Designing a minibinder against the copper resistance protein CopZ

Our starting design is a 65-residue minibinder with a short strand and three helices, and its target is the copper resistance protein CopZ.

Target: MRRVAATALLAAGALALAGCGTGSDSGSGSGSGDSGADLSVSGAYMPQPVSDSMAAGFLTVTNDGDEAAELTSITSQIGQVTLHETVDSAMREMTDAEVPAHGRLVFESGANHLMFEKLKRKPKQGETVEIELHFAGTDPVTVEMPVKPATYRPASGH

Starting design: DEEFDEGNFKIQYYEFKRLYKSDEKAEEKFLREFGEVLREERFSDPRGRRLVRLYRRFERERRRR

In silico complex, binder last:
């Protein structure tokens, strides 16, 4: 996969690299490069939470398109959702969530996760939680997350 | 296929602490809820023992503060 789309290069000038701080698409390149993404979501699930106020969620976003996409937010009617990463057992909010062209953005236990807060109700195993993933410049993707046993994860290597 | 994952309990514990800024009452409530899950599951298999060890680790960490 190449950046031959020249998405940052309005004059087709390769030396726009010399202006690599110029982030001014000057309105002509107004960030519409996202039109080339081809996004899908798989493997969504929520382990039944221990507490009644927060839950974790996991999923994979796959991009089969030629242009990267940025996941800007996730919404849900059961609570507030943030994207978090795990670094050496410390949790912190992710500041960037890019889905590379011909790549994936993965949320799995031990790495990145969705964090649901201020839950309106405690999800129970066997229920489904609906979420909406919002991407820059494309329509949102609606996903249903089955609620699984609290100790569940899919086997690795699939 | 599925695997046993204690990581979700780790996530919930540390995220709870981060959100409530280590509020002792909130942390005690969480550990009480975790303890209730352990009792309900009737842990006669090795997977349940892993959760008991994780619970004890969290209690030790709390007491050191």

The binder's strand pairs with the target around R153. Its first helix lies across the target's F58, M91 and H113, its second meets the loop from V50 to D52, and its third reaches T151. Every structure and binding change here is computed from modelled interfaces, not measured.

Mutations are always in the binder. Each variant is compared with the working design, the best so far, and replaces it only if predicted to bind better.

The binder's L51, in the third helix, rests against the target's T151. True or false: with L51→H, predicted binding falls below the working design's? True, and the variant has no reliable pose. Polar histidine may be a poor substitute for leucine beside threonine's methyl group.

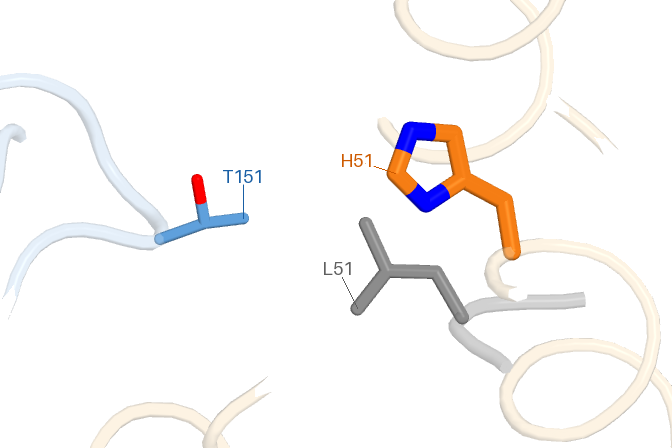
L51→H overlaid on the earlier pose near T151, with the old side chain gray, the new one orange and target residues blue. Throughout, dashed lines are the polar contacts of just the one model drawn; the description keeps to bonds found in a majority of the models.

In the loop after the strand, D5 hydrogen-bonds to the target's S109, pairs backbones with T151 and forms a salt bridge with R153. F16, in the first helix, lies against the target's M54. Does D5→Y + F16→Y enhance predicted binding? No, it reduces it greatly, leaving the pose uncertain. Losing the aspartate's charge is a plausible cause, but this pair cannot apportion the blame.

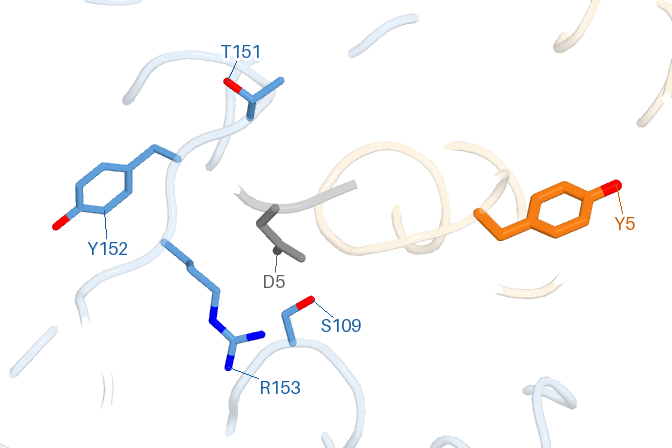
D5→Y overlaid on the earlier pose beside the target's S109, T151 and R153.

The binder's strand sets E2 against the target's Y152. What is the net predicted effect of E2→Q? Essentially none. Glutamine keeps the contact, suggesting that the charge matters little here.

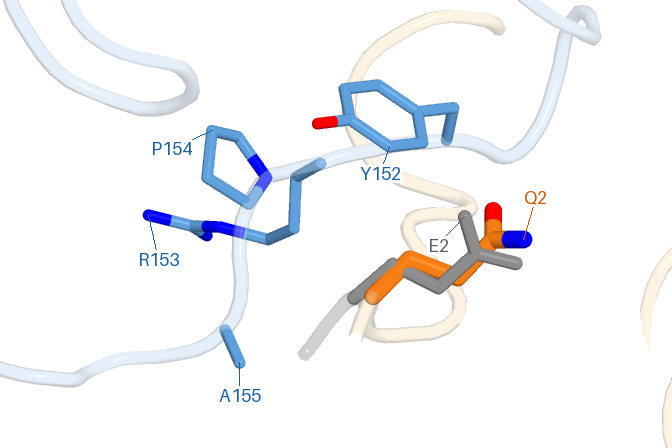
E2→Q with the target's Y152 through A155.

F9, in the first helix, nestles against the target's V50, A150 and T151. Should we expect F9→G to leave binding intact, or change it? Change it, for the worse, with no dependable pose. Glycine probably leaves this nonpolar patch uncovered and may loosen the helix too.

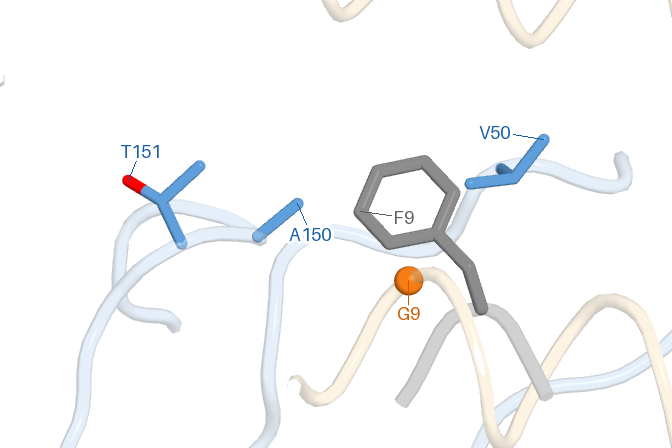
F9→G with the target's V50, A150 and T151.

From the second helix, F30 touches the target's V50 and S51. True or false: F30→W lowers predicted binding? False; it stays about the same, so we keep phenylalanine. Tryptophan holds on to V50 but not S51, and either ring seems adequate.

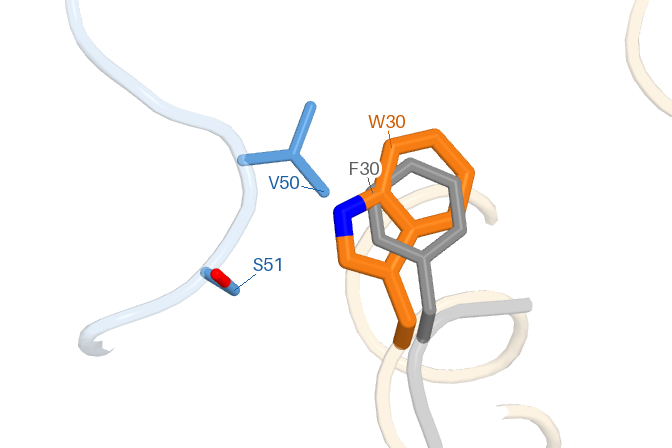
F30→W beside the target's V50 and S51.

Return to the binder's D5, with its links to the target's S109, T151 and R153. Does D5→N enhance predicted binding? No, it reduces it, and the placement becomes unreliable. Asparagine is nearly the same shape but neutral, which points to a role for the negative charge near R153.

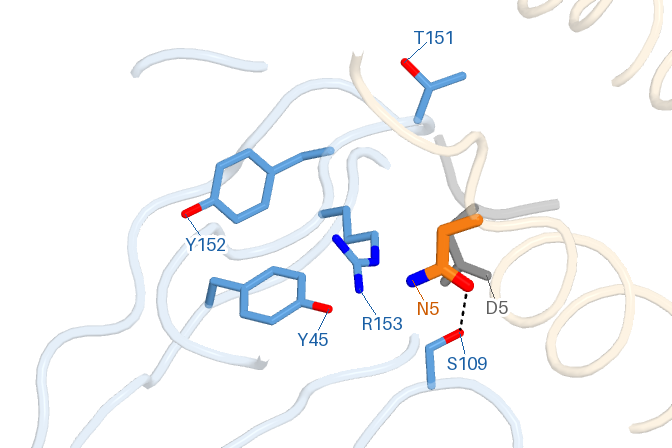
D5→N amid the target's Y45, S109, T151 and R153.

In the first helix, K10 only grazes the target's M91, while I11 sits against F58, M91 and H113. What is the net effect of K10→Y + I11→V? A predicted loss, without a trustworthy pose. Valine may underfill isoleucine's hydrophobic seat, though the tyrosine could also be responsible.

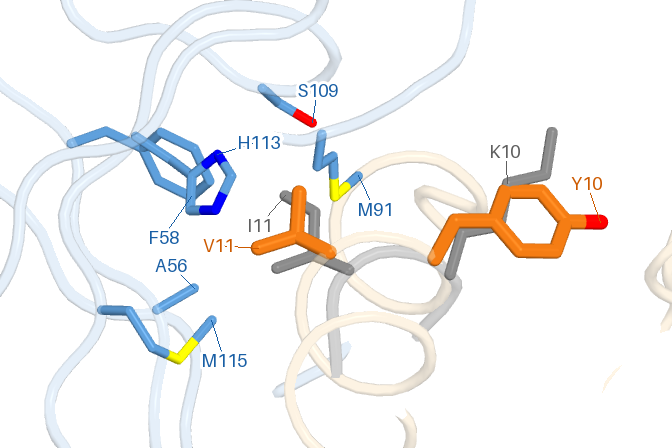
K10→Y + I11→V with the target's F58, M91 and H113.

Recall that the binder's F9 covers the target's V50, A150 and T151, and K10 skims M91. Should we expect F9→K + K10→Q to leave binding intact? No, expect it to be far worse, with the pose unresolved. A charge on that nonpolar patch is the likely trouble, consistent with glycine's result, but the glutamine's share is unknown.

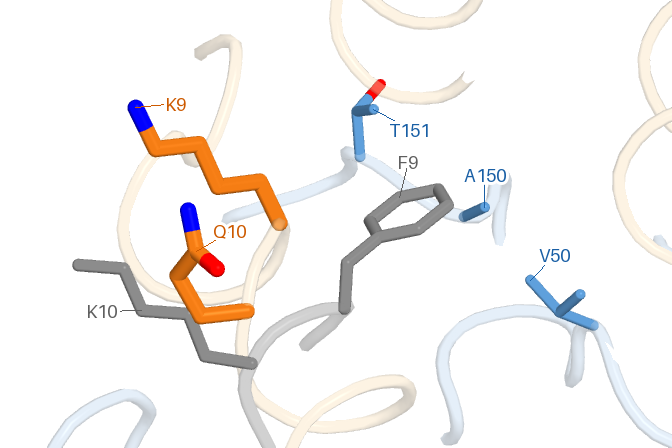
F9→K + K10→Q with the target's V50, A150 and T151.

Back in the third helix, L51 meets the target's T151. True or false: L51→Q is predicted to bind less well? True, and its placement is doubtful. Both polar replacements lose ground, so leucine's greasy surface probably matters, either against the target or within the binder's own fold.

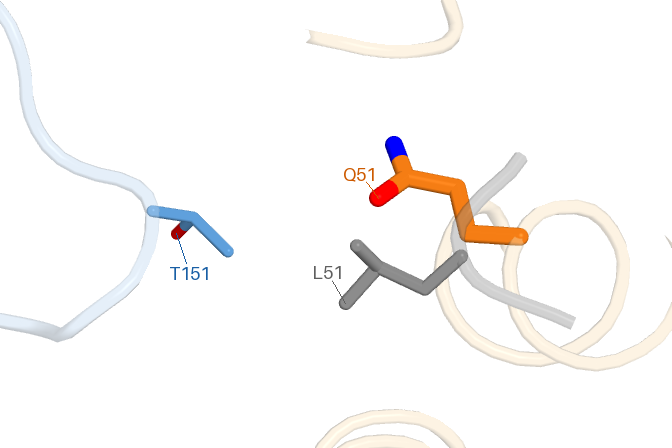
L51→Q overlaid on the earlier pose near the target's T151.

Q12, in the first helix, lies along the target's P49 and V50 and hydrogen-bonds to V50's backbone. E33, in the second, touches S51 near the like-charged D52. Does Q12→Y + E33→R enhance predicted binding? No, it reduces it, and no clear pose emerges. Arginine ought to relieve the repulsion, but tyrosine may fit the loop poorly; we cannot separate their effects.

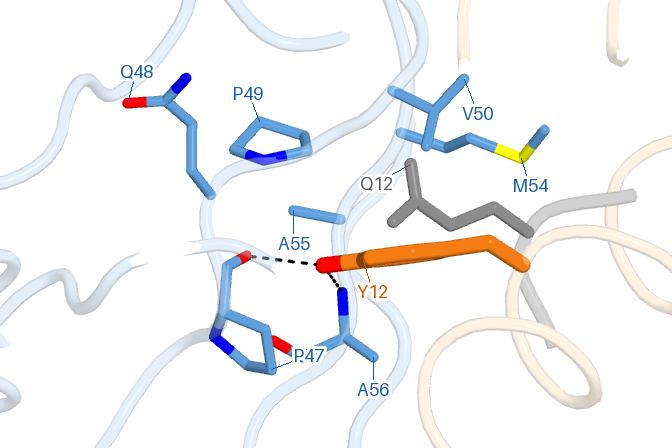
Q12→Y with the target's P49, V50 and M54.

The first helix presses I11 against the target's F58, M91 and H113, and offers R18 as a salt-bridge partner to E117. What is the net effect of I11→N + R18→S? A large predicted loss, with no settled pose. Hydrophobic packing and a charge pair are given up together, and either could matter.

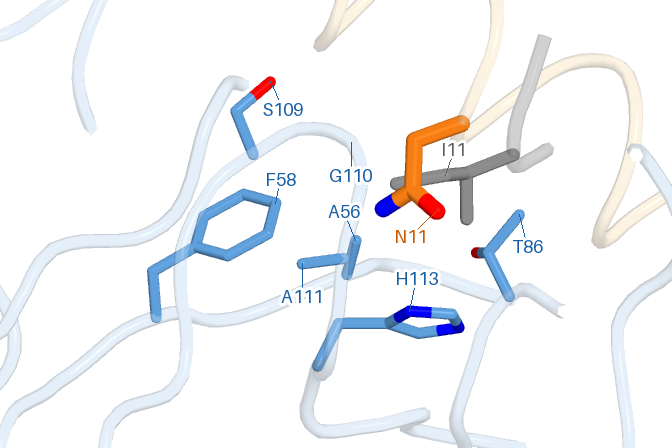
I11→N near the target's A56, F58 and H113.

Consider again the binder's D5, held by the target's S109, T151 and R153. Should we expect D5→Y alone to leave binding intact, or change it? Change it, for the worse, and the pose is again uncertain. Like asparagine, tyrosine lacks the charge that seems to suit this spot. The drop is smaller than with D5→Y + F16→Y, suggesting that F16→Y added a cost there.

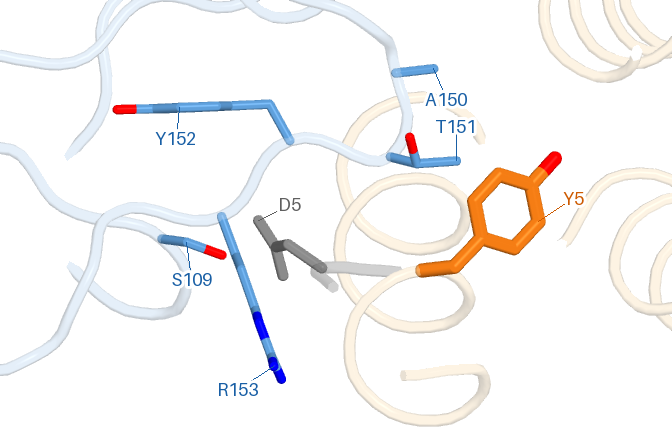
D5→Y with the target's S109, T151 and R153.

The binder's Q12 contacts the target's P49 and V50, while K17, on the same helix, has no lasting target contact. True or false: Q12→E + K17→R lowers predicted binding? False; it improves, and both mutations enter the working design. E12 keeps the old contacts and adds hydrogen bonds to S51's backbone and side chain, while R17 still makes no consistent contact. A carboxylate suits backbone NH groups, so E12 is the likelier contributor, although neither mutation is tested alone.

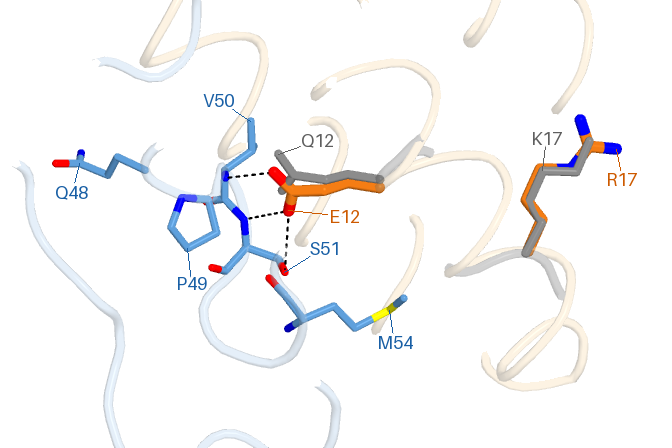
Q12→E + K17→R with the target's P49, V50 and S51.

Now the binder's E12 hydrogen-bonds to the target's V50 and S51, and K29, in the second helix, forms a salt bridge with D52. Does E12→K + K29→R enhance predicted binding? No, it reduces it sharply, leaving no credible pose. Lysine cannot accept hydrogen bonds as glutamate does, a likelier problem than the conservative K29→R, though the two are not separated.

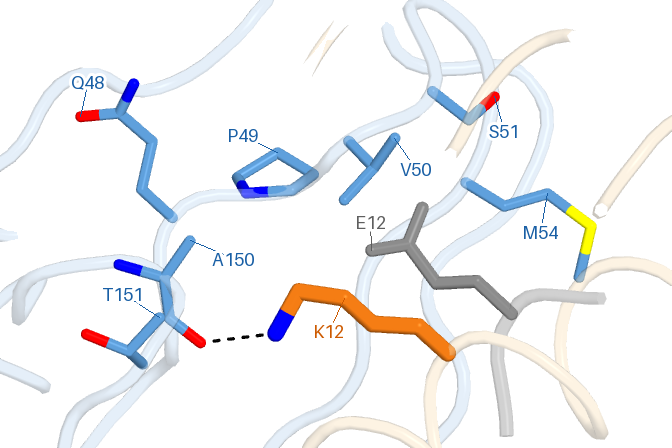
E12→K with the target's P49, V50 and S51.

In the first helix, F16 still leans on the target's M54. What is the net effect of F16→T? A predicted gain, which we carry forward. Threonine only brushes M54, and E12 loses its bond to S51's side chain, but R18 gains a hydrogen bond to the target's M91 backbone and contact with R92. Removing the ring may let the helix settle differently, which would also fit the apparent cost of tyrosine here.

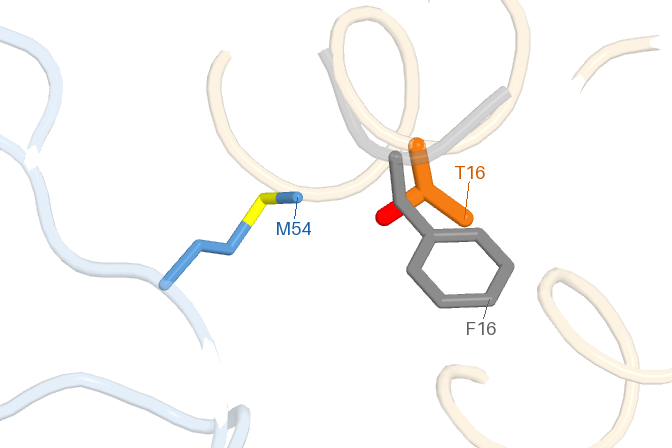
F16→T beside the target's M54.

E15, also in the first helix, hydrogen-bonds to the target's H84 and H113 and touches M91 and M115. Should we expect E15→R to leave binding intact, or change it? Change it, for the worse. Arginine forms a salt bridge with E117 and contacts M54 and M115, and the binder's I11 and E12 gain contacts too. But the histidine bonds vanish, the binder's Y14 and R18 lose their packing against M91, and R18 loses a bond to H84. That network is apparently worth more than its replacement.

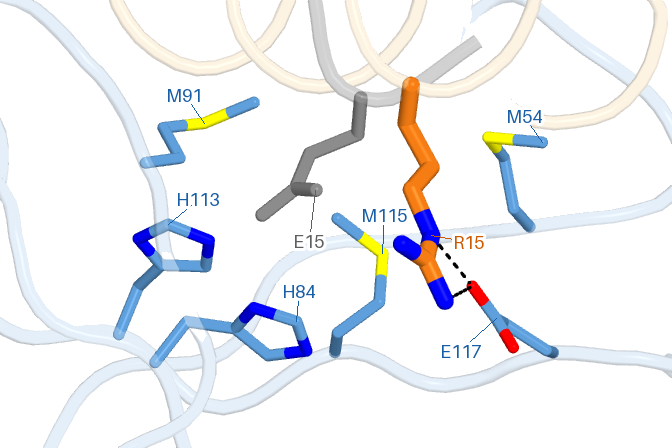
E15→R among the target's M54, H84, H113, M115 and E117.

From the second helix, V37 touches the target's V50. True or false: V37→Y lowers predicted binding? False; it rises, and tyrosine joins the working design. The ring reaches A150 as well as V50, probably covering more of the patch that the binder's F9 occupies. Elsewhere, the binder's Y20 gains a hydrogen bond to the target's E117, which may also help.

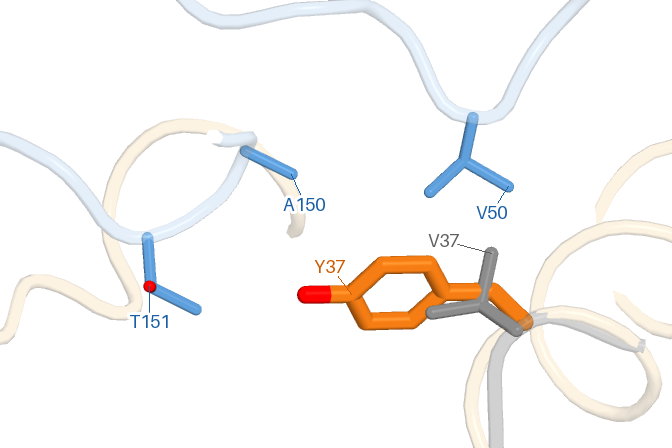
V37→Y with the target's V50, A150 and T151.

Early in the first helix, N8 rests on the target's P47. Does N8→R enhance predicted binding? No, it reduces it greatly. Arginine keeps P47, adds P49 and A150, and hydrogen-bonds to Q48's backbone, while the binder's E3 loses its bond to the target's S156 backbone. These contacts do not explain so large a fall; burying a long, charged side chain is one possibility.

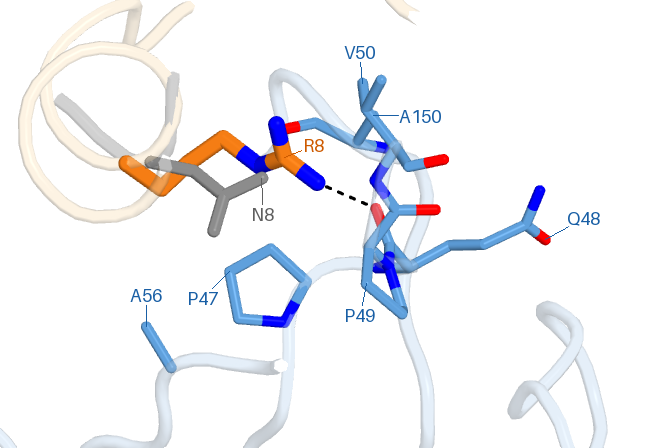
N8→R with the target's P47, Q48, P49 and A150.

The best design overall therefore carries Q12→E + F16→T + K17→R + V37→Y. It has a confidently modelled interface and is predicted to bind far better than the start.

Final design: DEEFDEGNFKIEYYETRRLYKSDEKAEEKFLREFGEYLREERFSDPRGRRLVRLYRRFERERRRR

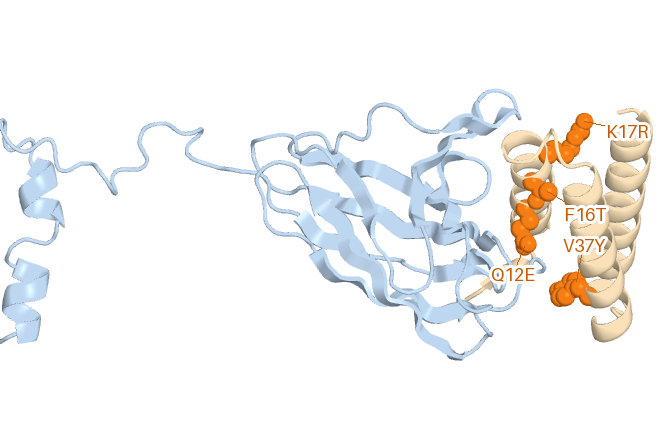
The final complex, with the target pale blue, the binder pale orange and side chains that differ from the start as orange spheres.

So what does this target want? The predictions favor a binder strand paired with the target around R153, followed by aspartate at binder position 5, although its salt bridge is absent from the final model. They favor aromatic cover for the target's V50 and A150, supplied by the binder's F9 and Y37, with leucine kept at 51 and probably isoleucine at 11, against the target's F58 and M91.

For polar contacts, they favor glutamate at binder position 15, facing the target's H84 and H113, and probably at 12, facing the backbone of V50 and S51. The binder's R18 and Y20 extend the modelled interface to the target's R92 and E117. Binder position 16 does better with small threonine than with phenylalanine, while 2 tolerates glutamine and 30 tryptophan.

The predictions argue against neutral replacements at binder position 5, stripping the ring from 9, polar residues at 51, and arginine at 8 or 15, even where that arginine makes new contacts.